Student: Which surface of the target does the binder cover, and what are the two starting sequences? I have these:
Target, immunity protein 50 of a polymorphic toxin system, from Nonlabens: MNEEIYISDSFGDFNVVVEGDEHSLWAYVFENVNEEYQILCDGFICSRGLTVQSNEDVKTYIEKGSQPPLMEEYASTVAIQENLSPTDISISINMVEIVVEVKSVPFLKIDFEHLKPYSKAVSKDGPYGFAWREEI
Starting binder, a nanobody: QVQLVESGGGLVRTGGSLRLSCAASGSVNSRSIMKWYRQAPGLQREWIATILYEETIFYASSVEGRFTGSRENEETVYLYLNNLEPEDTAVYYCEVQPTFRGRPYWGQGTQVTVSS

The two are predicted to dock like this:
Amino acid sequence: MNEEIYISDSFGDFNVVVEGDEHSLWAYVFENVNEEYQILCDGFICSRGLTVQSNEDVKTYIEKGSQPPLMEEYASTVAIQENLSPTDISISINMVEIVVEVKSVPFLKIDFEHLKPYSKAVSKDGPYGFAWREEI
Amino acid sequence: QVQLVESGGGLVRTGGSLRLSCAASGSVNSRSIMKWYRQAPGLQREWIATILYEETIFYASSVEGRFTGSRENEETVYLYLNNLEPEDTAVYYCEVQPTFRGRPYWGQGTQVTVSS
């Protein structure tokens, strides 16, 4: 069983939540609008164990409104990060971007201008966001 | 945040074809989940298709082979209805879910009527 992860940080009217389930770790960006928080975007940080092979495996999660596990075709060589605890995760947030680190390695970057999530866990652009390259 | 406009419905004869459009505005992008539903009078809404990133599409078995979904861009998806039958008569709705966890948004629907 993977340890529960729930971490948040704030910058102005924005709140970033990193939340894990048994399969994956995700970030959610909330904005305070008229005293209500609304989800602006999400970002896939990494897989916590397994990938799935087909779109049909993902369909069930989507129909339930659940976070889908990573499909193998989108997984990078570092996609799987095992034995994560809350102390392995850090959030940095400023006027330009949000960065989430896993074990002191930047894994997710979301820029505020376009709200595009770039992930080291992702090998190509798709439902989980955009593949992170050094020059981005 | 998100506004949806469906269009393309109308009256068509059995065996005919239509193309439905859904245009979304606001906080949507290429990763937003776009879905099609329909509702005939007195029945519950029926899921028809889900369109994910690019051309990853799922269909209900009741329409597979006759209906084809596509995504034109971040804001616009289509549903091609072929070989229409009277039981396809319904109001067709588009739903967008901007993020996997985000709330869904619905349009007002577009009426499709198939005459014998």
């Amino acid at each position: 069983m993977n340890e529960e992860i729930y971490i948040s940080d704030s910058f102005g009217d924005f709140n970033v939540v990193v939340e894990g389930d048994e399969h994956s770790l995700w970030a959610y960006v909330f904005e305070n609008v008229n005293e209500e928080y609304q989800i602006l975007c999400d970002g896939f940080i990494c897989s916590r164990g397994l990938t799935v092979q087909s779109n049909e495996d993902v369909k069930t999660y989507i129909e339930k409104g659940s976070q889908p596990p990573l499909m193998e075709e989108y997984a990078s060589t570092v996609a799987i990060q095992e034995n994560l605890s809350p102390t392995d995760i850090s959030i940095s947030i400023n006027m330009v971007e949000i960065v989430v680190e896993v074990k002191s390695v930047p894994f997710l970057k979301i820029d505020f201008e376009h709200l595009k999530p770039y992930s080291k866990a992702v090998s190509k652009d798709g439902p989980y966001g955009f593949a992170w390259r050094e020059e981005i | 945040q998100v506004q949806l406009v469906e269009s393309g419905g109308g009256l068509v004869r059995t065996g005919g074809s239509l193309r439905l459009s859904c245009a979304a505005s606001g906080s949507v992008n290429s990763r937003s989940i776009m879905k099609w539903y329909r509702q005939a009078p007195g029945l519950q809404r029926e899921w028809i298709a889900t369109i994910l990133y690019e051309e990853t599409i799922f269909y209900a078995s009741s329409v597979e082979g006759r209906f084809t979904g596509s995504r034109e861009n971040e804001e616009t998806v289509y549903l091609y209805l072929n070989n229409l039958e009277p039981e396809d008569t319904a109001v067709y709705y588009c739903e967008v879910q901007p993020t996997f966890r985000g709330r869904p948004y619905w349009g007002q629907g577009t009426q499709v009527t198939v005459s014998s």

Tutor: The nanobody sits on a patch where strands meet a helix and two loops. The strands offer aromatic and greasy side chains beside two acids, Glu19 and Asp42. The helix brings Asn55, Val58, Lys59 and Ile62, and the loops run through Gly65 to Pro68 and Asp125 to Phe130. Numbers simply count along each chain shown, not in an antibody scheme. Every structure here, and every gain, loss or tie, is a computer's estimate; nothing has been measured.

In the starting model, the binder's third loop (CDR3) lies on the strands through Thr99, Phe100 and Arg101. Arg31 in CDR1 reaches Asp42, while CDR2 covers the helix and the loop around Pro127.

Student: Let's begin with binder Arg31 in CDR1. What does the mutation Arg31→Glu do?

Tutor: It is predicted to bind far more weakly than the starting design, which stays the best design so far. Arg31 forms a salt bridge with target Asp42, hydrogen-bonds to the backbone of Pro127 and packs on Gly129. With Glu31 the model finds no settled pose. A likely reason is charge: Glu puts a negative group where the target already has one.

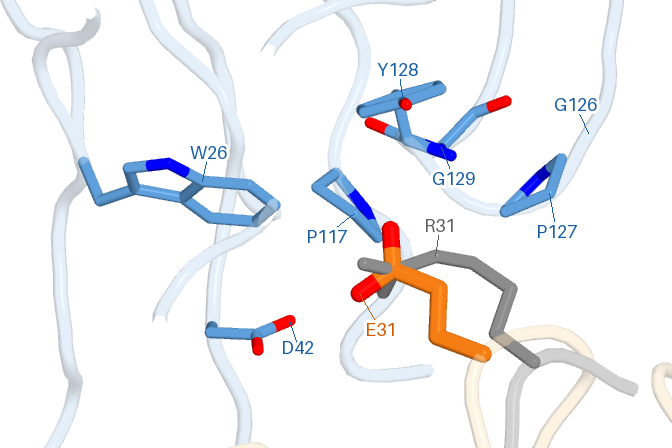
Close-up of Arg31→Glu, laid onto the earlier design's pose, with the old side chain gray, the new one orange and target residues including Asp42, Pro127 and Gly129 blue. Dashes in these pictures mark polar contacts in a single prediction; the text goes by what most predictions agree on, which may be fewer bonds.

Student: Next is Gly102 in CDR3, which makes only slight contact with target Ile39. What about Gly102→Pro?

Tutor: This one is inferior by the score, and by a wide margin, so the starting design is kept. Little side-chain contact is at stake, yet the model no longer settles on a way to bind. Proline is rigid and glycine is flexible, so the loop may be unable to keep its shape.

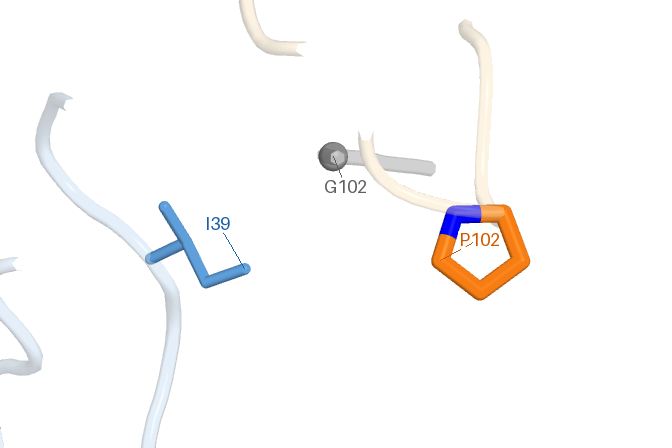
Close-up of Gly102→Pro, laid onto the earlier design's pose, with target Ile39.

Student: Tyr53 in CDR2 packs on target Asp125, Gly126 and Pro127. Does Tyr53→Phe, which removes only a hydroxyl, matter?

Tutor: Yes, the variant is predicted to bind more weakly, though the drop is not among the large ones. The best design so far is unchanged. No dependable pose comes out for Phe53. The ring is still there, so the lost polar hydroxyl is the natural suspect, but the contacts show only packing and don't reveal what that group does.

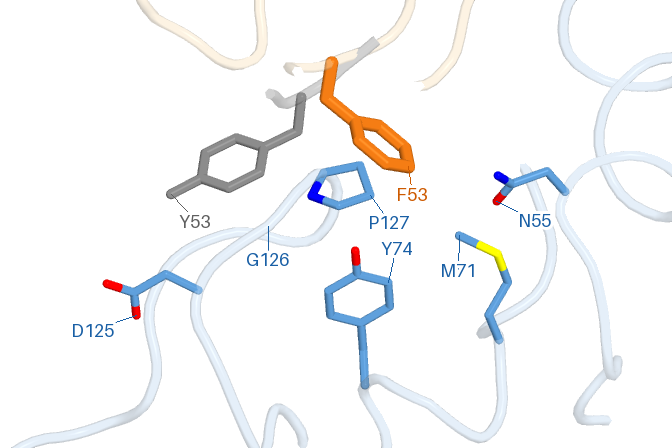
Close-up of Tyr53→Phe, with target residues including Asp125, Gly126 and Pro127.

Student: Thr99 in CDR3 packs on target Cys41 and Asp42. How does Thr99→Arg fare, with a positive charge arriving near an acid?

Tutor: Far worse by the score, so the mutation is dropped. The model gives no pose to trust, and any attraction to Asp42 does not rescue it. Arg is much larger than Thr, and this spot probably lacks room for it.

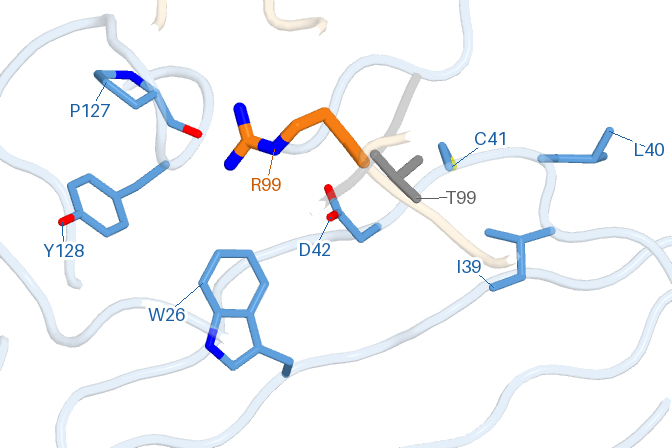
Close-up of Thr99→Arg, laid onto the earlier design's pose, with target residues including Ile39, Cys41 and Asp42.

Student: And Arg101→Ile, also in CDR3?

Tutor: Predicted binding weakens greatly, and the starting design remains in place. Arg101 makes a salt bridge with target Glu19 and packs on Tyr28 and Ile39. Ile is uncharged, so it cannot pair with Glu19, which plausibly explains why the modelled complex loses its definition.

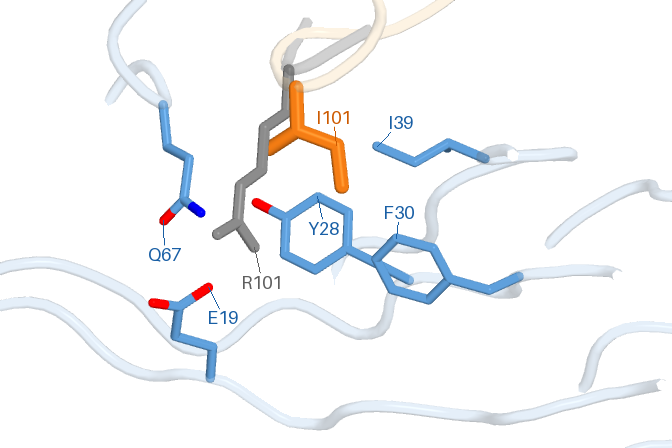
Close-up of Arg101→Ile, laid onto the earlier design's pose, with target residues including Glu19, Tyr28 and Ile39.

Student: Back to position 102. Could Gly102→Leu gain something from greasy Ile39?

Tutor: It is far inferior by the score, and the starting design still leads. Gly102 hardly meets Ile39, and Leu102 yields no reliable pose in which to look for a new contact. The added bulk is the likely problem.

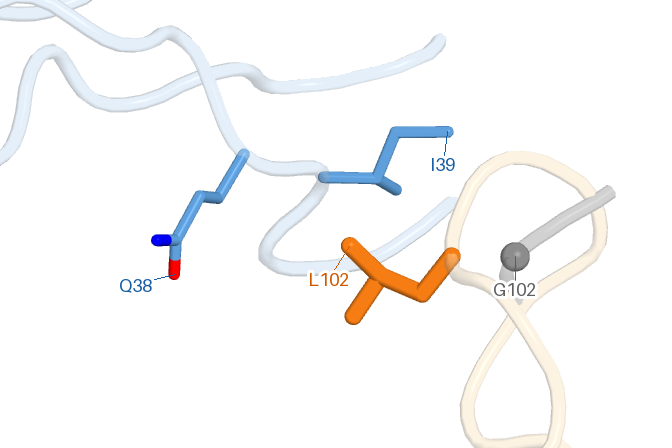
Close-up of Gly102→Leu, laid onto the earlier design's pose, with target Gln38 and Ile39.

Student: Phe100 in CDR3 packs on target Trp26, Ile62 and Pro68, and its backbone hydrogen-bonds to Asp42. What happens with Phe100→Trp?

Tutor: The variant is predicted to bind more tightly, and it becomes the best design so far. Trp100 keeps all three packing partners and adds Ser66 and Gln67, though the backbone hydrogen bond to Asp42 is no longer seen. A larger aromatic surface covering more of the target loop probably outweighs that loss.

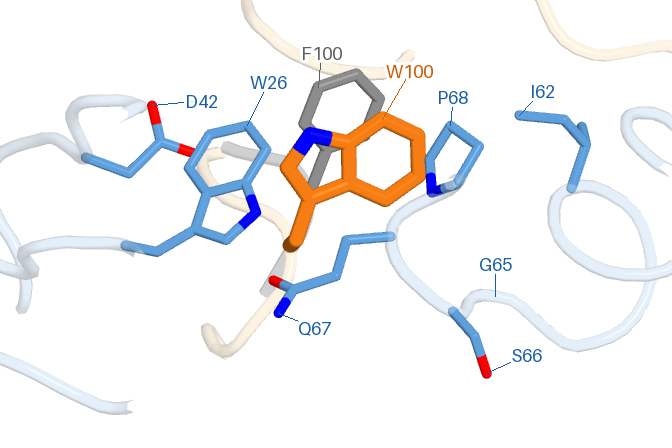
Close-up of Phe100→Trp, with target residues including Trp26, Ile62, Ser66, Gln67 and Pro68.

Student: With Trp100 carried forward, what does Gly102→Ala do?

Tutor: It is superior by the score, so Ala102 joins Trp100 in the best design so far. The side chain still only grazes target Ile39, so the contacts don't explain the gain. Ala is somewhat less flexible than Gly and remains small, which may help hold the loop in shape.

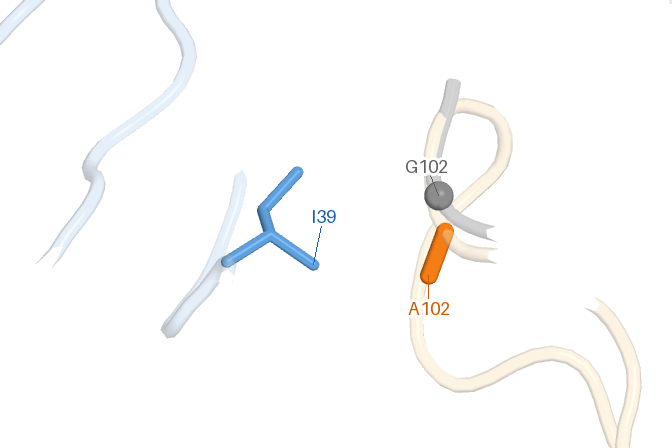
Close-up of Gly102→Ala, with target Ile39.

Student: Then how about Ala102→Pro, in this improved background?

Tutor: The prediction is much weaker binding, so Ala102 stays. Pro102 has no lasting contact with the target. Elsewhere, binder Gln97 gains packing on Gly65 and a hydrogen bond to its backbone, and the backbone of Trp100 bonds to Asp42, while Tyr53 loses Pro127. Those gains evidently don't compensate. As with the first proline trial here, a stiffer loop is a reasonable inference.

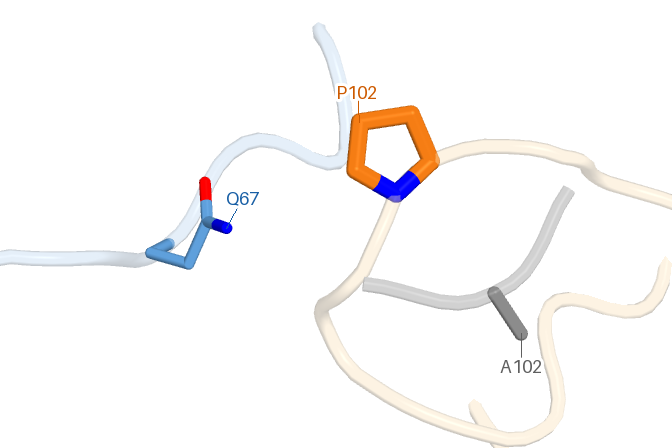
Close-up of Ala102→Pro, with the old binder laid onto the new pose and target Gln67 drawn.

Student: Leu52 in CDR2 packs on target Ile62 in the starting design. What does it do now, and what does Leu52→Asn change?

Tutor: The mutation scores far worse and is not kept. In the best design so far, Leu52 packs on target Pro127 instead. With Asn52 the model can't place the binder with confidence. Asn is polar, so it is probably a poor substitute for a greasy side chain against proline.

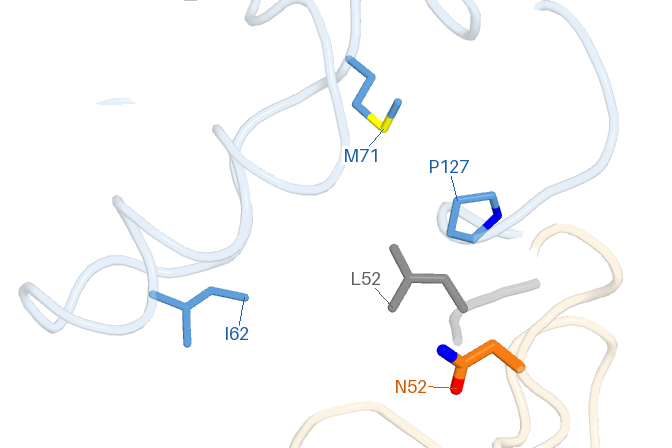
Close-up of Leu52→Asn, with target Ile62, Met71 and Pro127.

Student: Does Tyr53→Phe behave differently now that CDR3 has changed?

Tutor: No, it is again predicted to bind more weakly, this time by a large margin, and Tyr53 remains. Tyr53 still packs on target Asp125, Gly126 and Pro127, and Phe53 again leaves the pose unresolved. Two backgrounds now favor keeping the hydroxyl, although its exact role stays unclear.

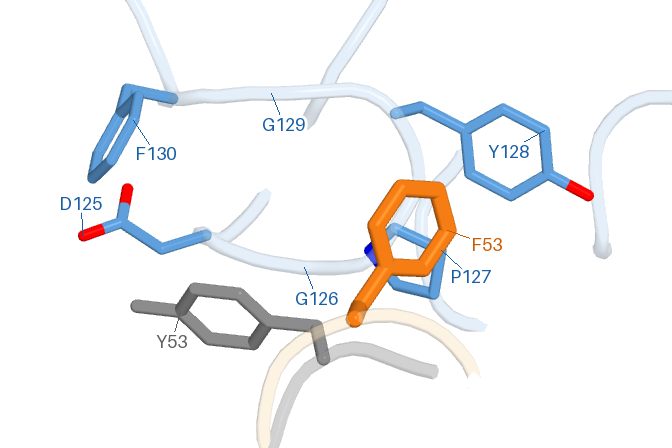
Close-up of Tyr53→Phe, laid onto the earlier design's pose, with target residues including Asp125, Gly126 and Pro127.

Student: Phe58 in CDR2 now packs on target Val58, Lys59 and Ile62. What about Phe58→Val?

Tutor: By the score it is far inferior, and the best design so far stands. The smaller Val58 of the binder touches target Asn55 and Lys59 but loses Val58 and Ile62 on the target helix. Binder Glu64 also ends up near target Glu56, a pairing of like charges. Losing the broad aromatic ring probably costs greasy contact.

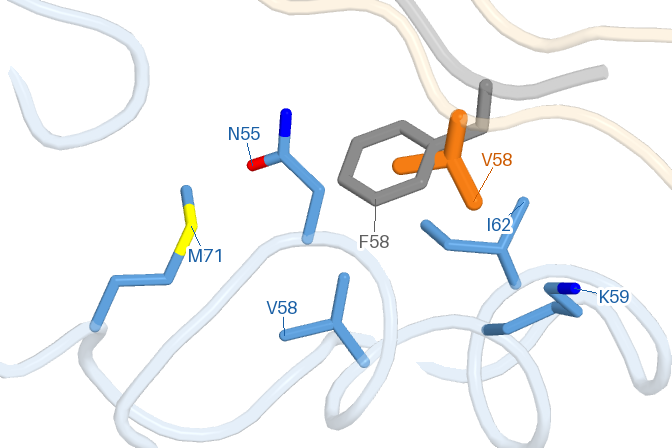
Close-up of Phe58→Val, with target residues including Asn55, Val58, Lys59 and Ile62.

Student: Thr56 in CDR2 hydrogen-bonds to target Tyr74 and packs on Pro127. Is Thr56→Ser, a loss of one methyl group, tolerated?

Tutor: Not in the model: predicted binding is far weaker, and Thr56 is retained. Ser56 hydrogen-bonds to target Asn55 instead and no longer packs on Pro127. Tyr53 also loses Asp125, and Arg101 loses Phe30. The missing methyl may explain the lost packing, but such a large drop is hard to pin on it alone.

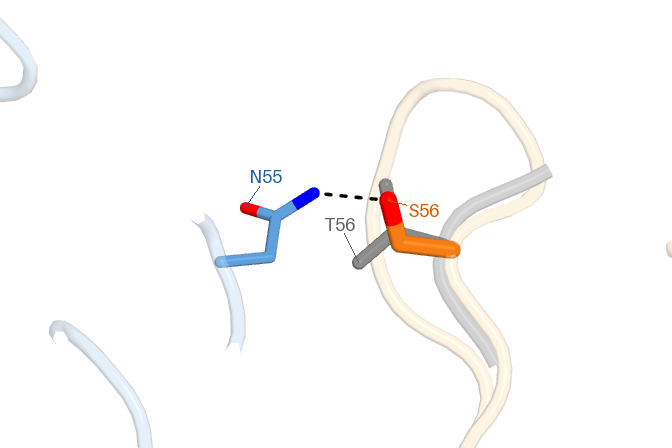
Close-up of Thr56→Ser, with the old binder laid onto the new pose and target Asn55 drawn.

Student: Thr99 now packs on target Ile39, Cys41 and Asp42. Would Thr99→His do as well?

Tutor: It falls far behind by the score, so Thr99 stays. His99 packs on Ile39, Leu40 and Cys41 and hydrogen-bonds to the backbone of Leu40, but its contact with Asp42 is gone. Trp100 also loses Ile62, and Arg101 loses Phe30. The larger ring may be disturbing its neighbors.

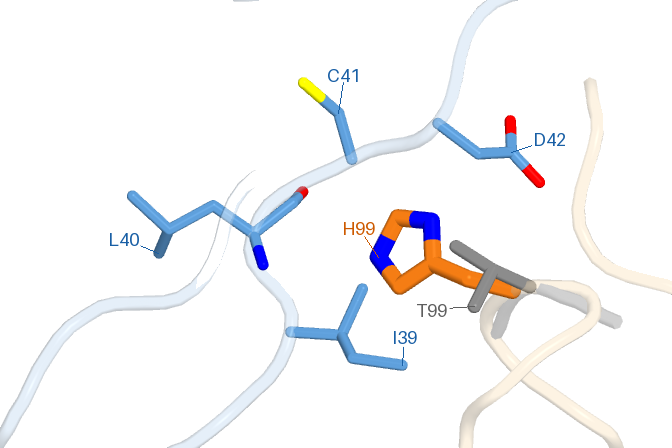
Close-up of Thr99→His, with target Ile39, Leu40, Cys41 and Asp42.

Student: What if position 31 stays polar but gives up its charge, with Arg31→Gln?

Tutor: The variant is predicted to bind more weakly, a clear loss but not one of the largest, and Arg31 is kept. Gln31 packs on target Cys41 and hydrogen-bonds to the backbone of Asp42, but the salt bridge and the links to Pro127 and Gly129 vanish. Trp100 gains a backbone hydrogen bond to Asp42 and packing on Gly65, while Arg101 loses Phe30. An uncharged side chain can't replace the salt bridge, which likely matters here.

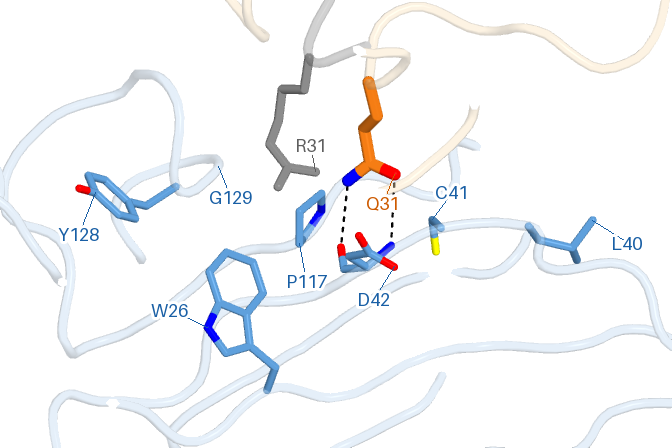
Close-up of Arg31→Gln, with target residues including Cys41, Asp42 and Gly129.

Student: Then Arg31→Lys keeps the positive charge. How does that do?

Tutor: It is much worse by the score, and the best design so far does not change. Lys31 keeps the salt bridge with target Asp42 and packs on Pro117, but the hydrogen bond to Pro127 and the packing on Gly129 are lost, and the whole pose shifts. So charge alone seems insufficient; Arg's full set of contacts appears to matter.

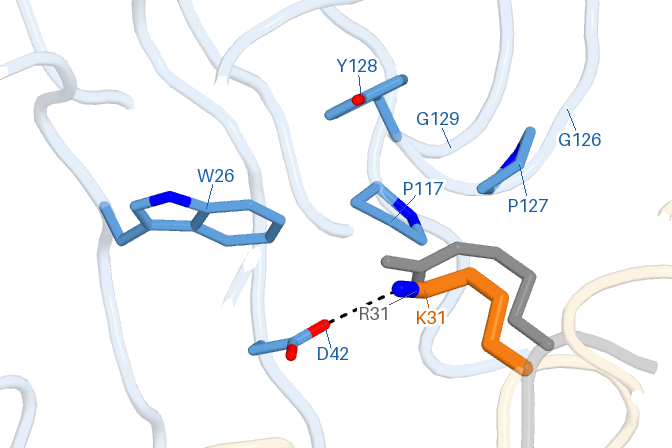
Close-up of Arg31→Lys, with target residues including Asp42, Pro117, Pro127 and Gly129.

Student: At position 99, what about Thr99→Ile, which is greasy and closer to Thr in size?

Tutor: Predicted binding is again far weaker, so Thr99 remains. The contacts with target Ile39, Cys41 and Asp42 can't be compared, because no trustworthy pose emerges. Ile lacks Thr's polar hydroxyl and is somewhat bulkier, and either difference could contribute.

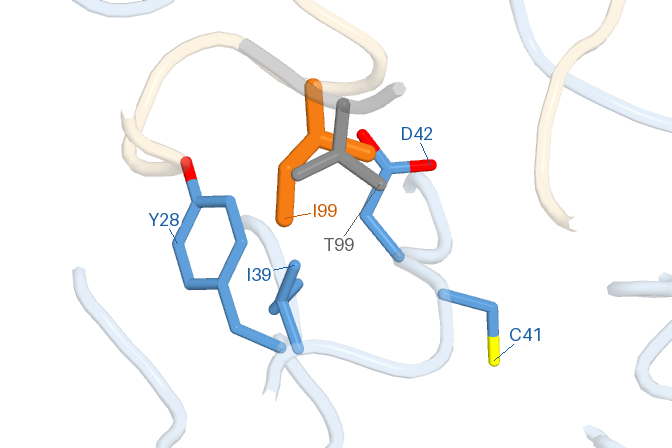
Close-up of Thr99→Ile, with target Tyr28, Ile39, Cys41 and Asp42.

Student: Pro98 in CDR3 has no lasting contact with the target. What does Pro98→Ile do?

Tutor: It is superior by the score and becomes the best design so far. Ile98 just reaches target Leu40, Trp100 gains packing on Gly65, and Arg101 loses Phe30. These small changes don't clearly account for the gain. Ile lacks proline's rigid ring, so a change in loop shape is possible, but that is only a guess.

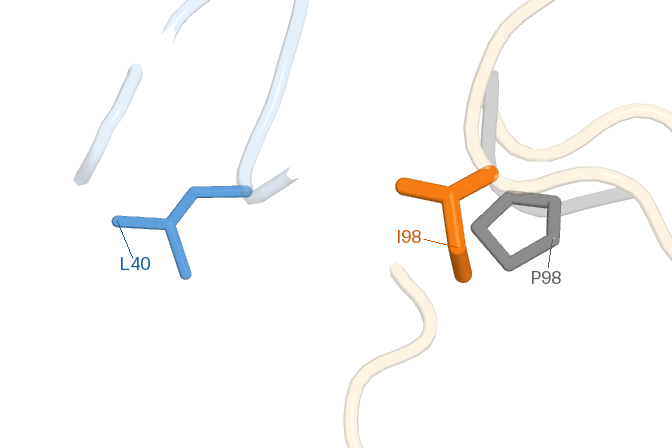
Close-up of Pro98→Ile, with target Leu40.

Student: So which design leads overall?

Tutor: The one carrying Phe100→Trp, Gly102→Ala and Pro98→Ile. It is predicted to bind far more tightly than the starting design, and its modelled interface is confident, though whether it truly binds is unknown.
Best design overall: QVQLVESGGGLVRTGGSLRLSCAASGSVNSRSIMKWYRQAPGLQREWIATILYEETIFYASSVEGRFTGSRENEETVYLYLNNLEPEDTAVYYCEVQITWRARPYWGQGTQVTVSS

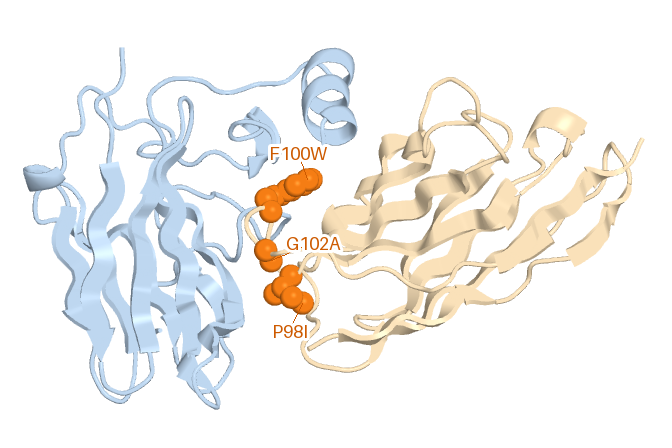
The whole final complex, with the target pale blue, the binder pale orange and the side chains that differ from the start shown as orange spheres.

Student: What does this target want from a binder, then?

Tutor: The predictions favor arginine at both charged positions: Arg31 for target Asp42 and the loop near Pro127, and Arg101 for Glu19. At 31, neither a negative, a neutral nor another positive side chain matches it. At 101 only Ile was tried, so the case there is narrower.

Position 100 favors a broad aromatic, with Trp covering Ile62 and the Gly65 to Pro68 loop. In CDR2, the predictions favor greasy Leu52, aromatic Phe58 over the helix, Tyr53 with its hydroxyl, and Thr56 with its methyl. Position 99 favors small, polar Thr over Arg, His or Ile.

Position 102 favors Ala, with Gly next; avoid proline and bulky Leu there. Position 98 favors Ile over Pro, for reasons the contacts leave open. Above all, avoid putting negative charge beside Asp42, and don't assume that a close relative of a contact residue will do: Lys for Arg, Phe for Tyr and Ser for Thr all score worse here.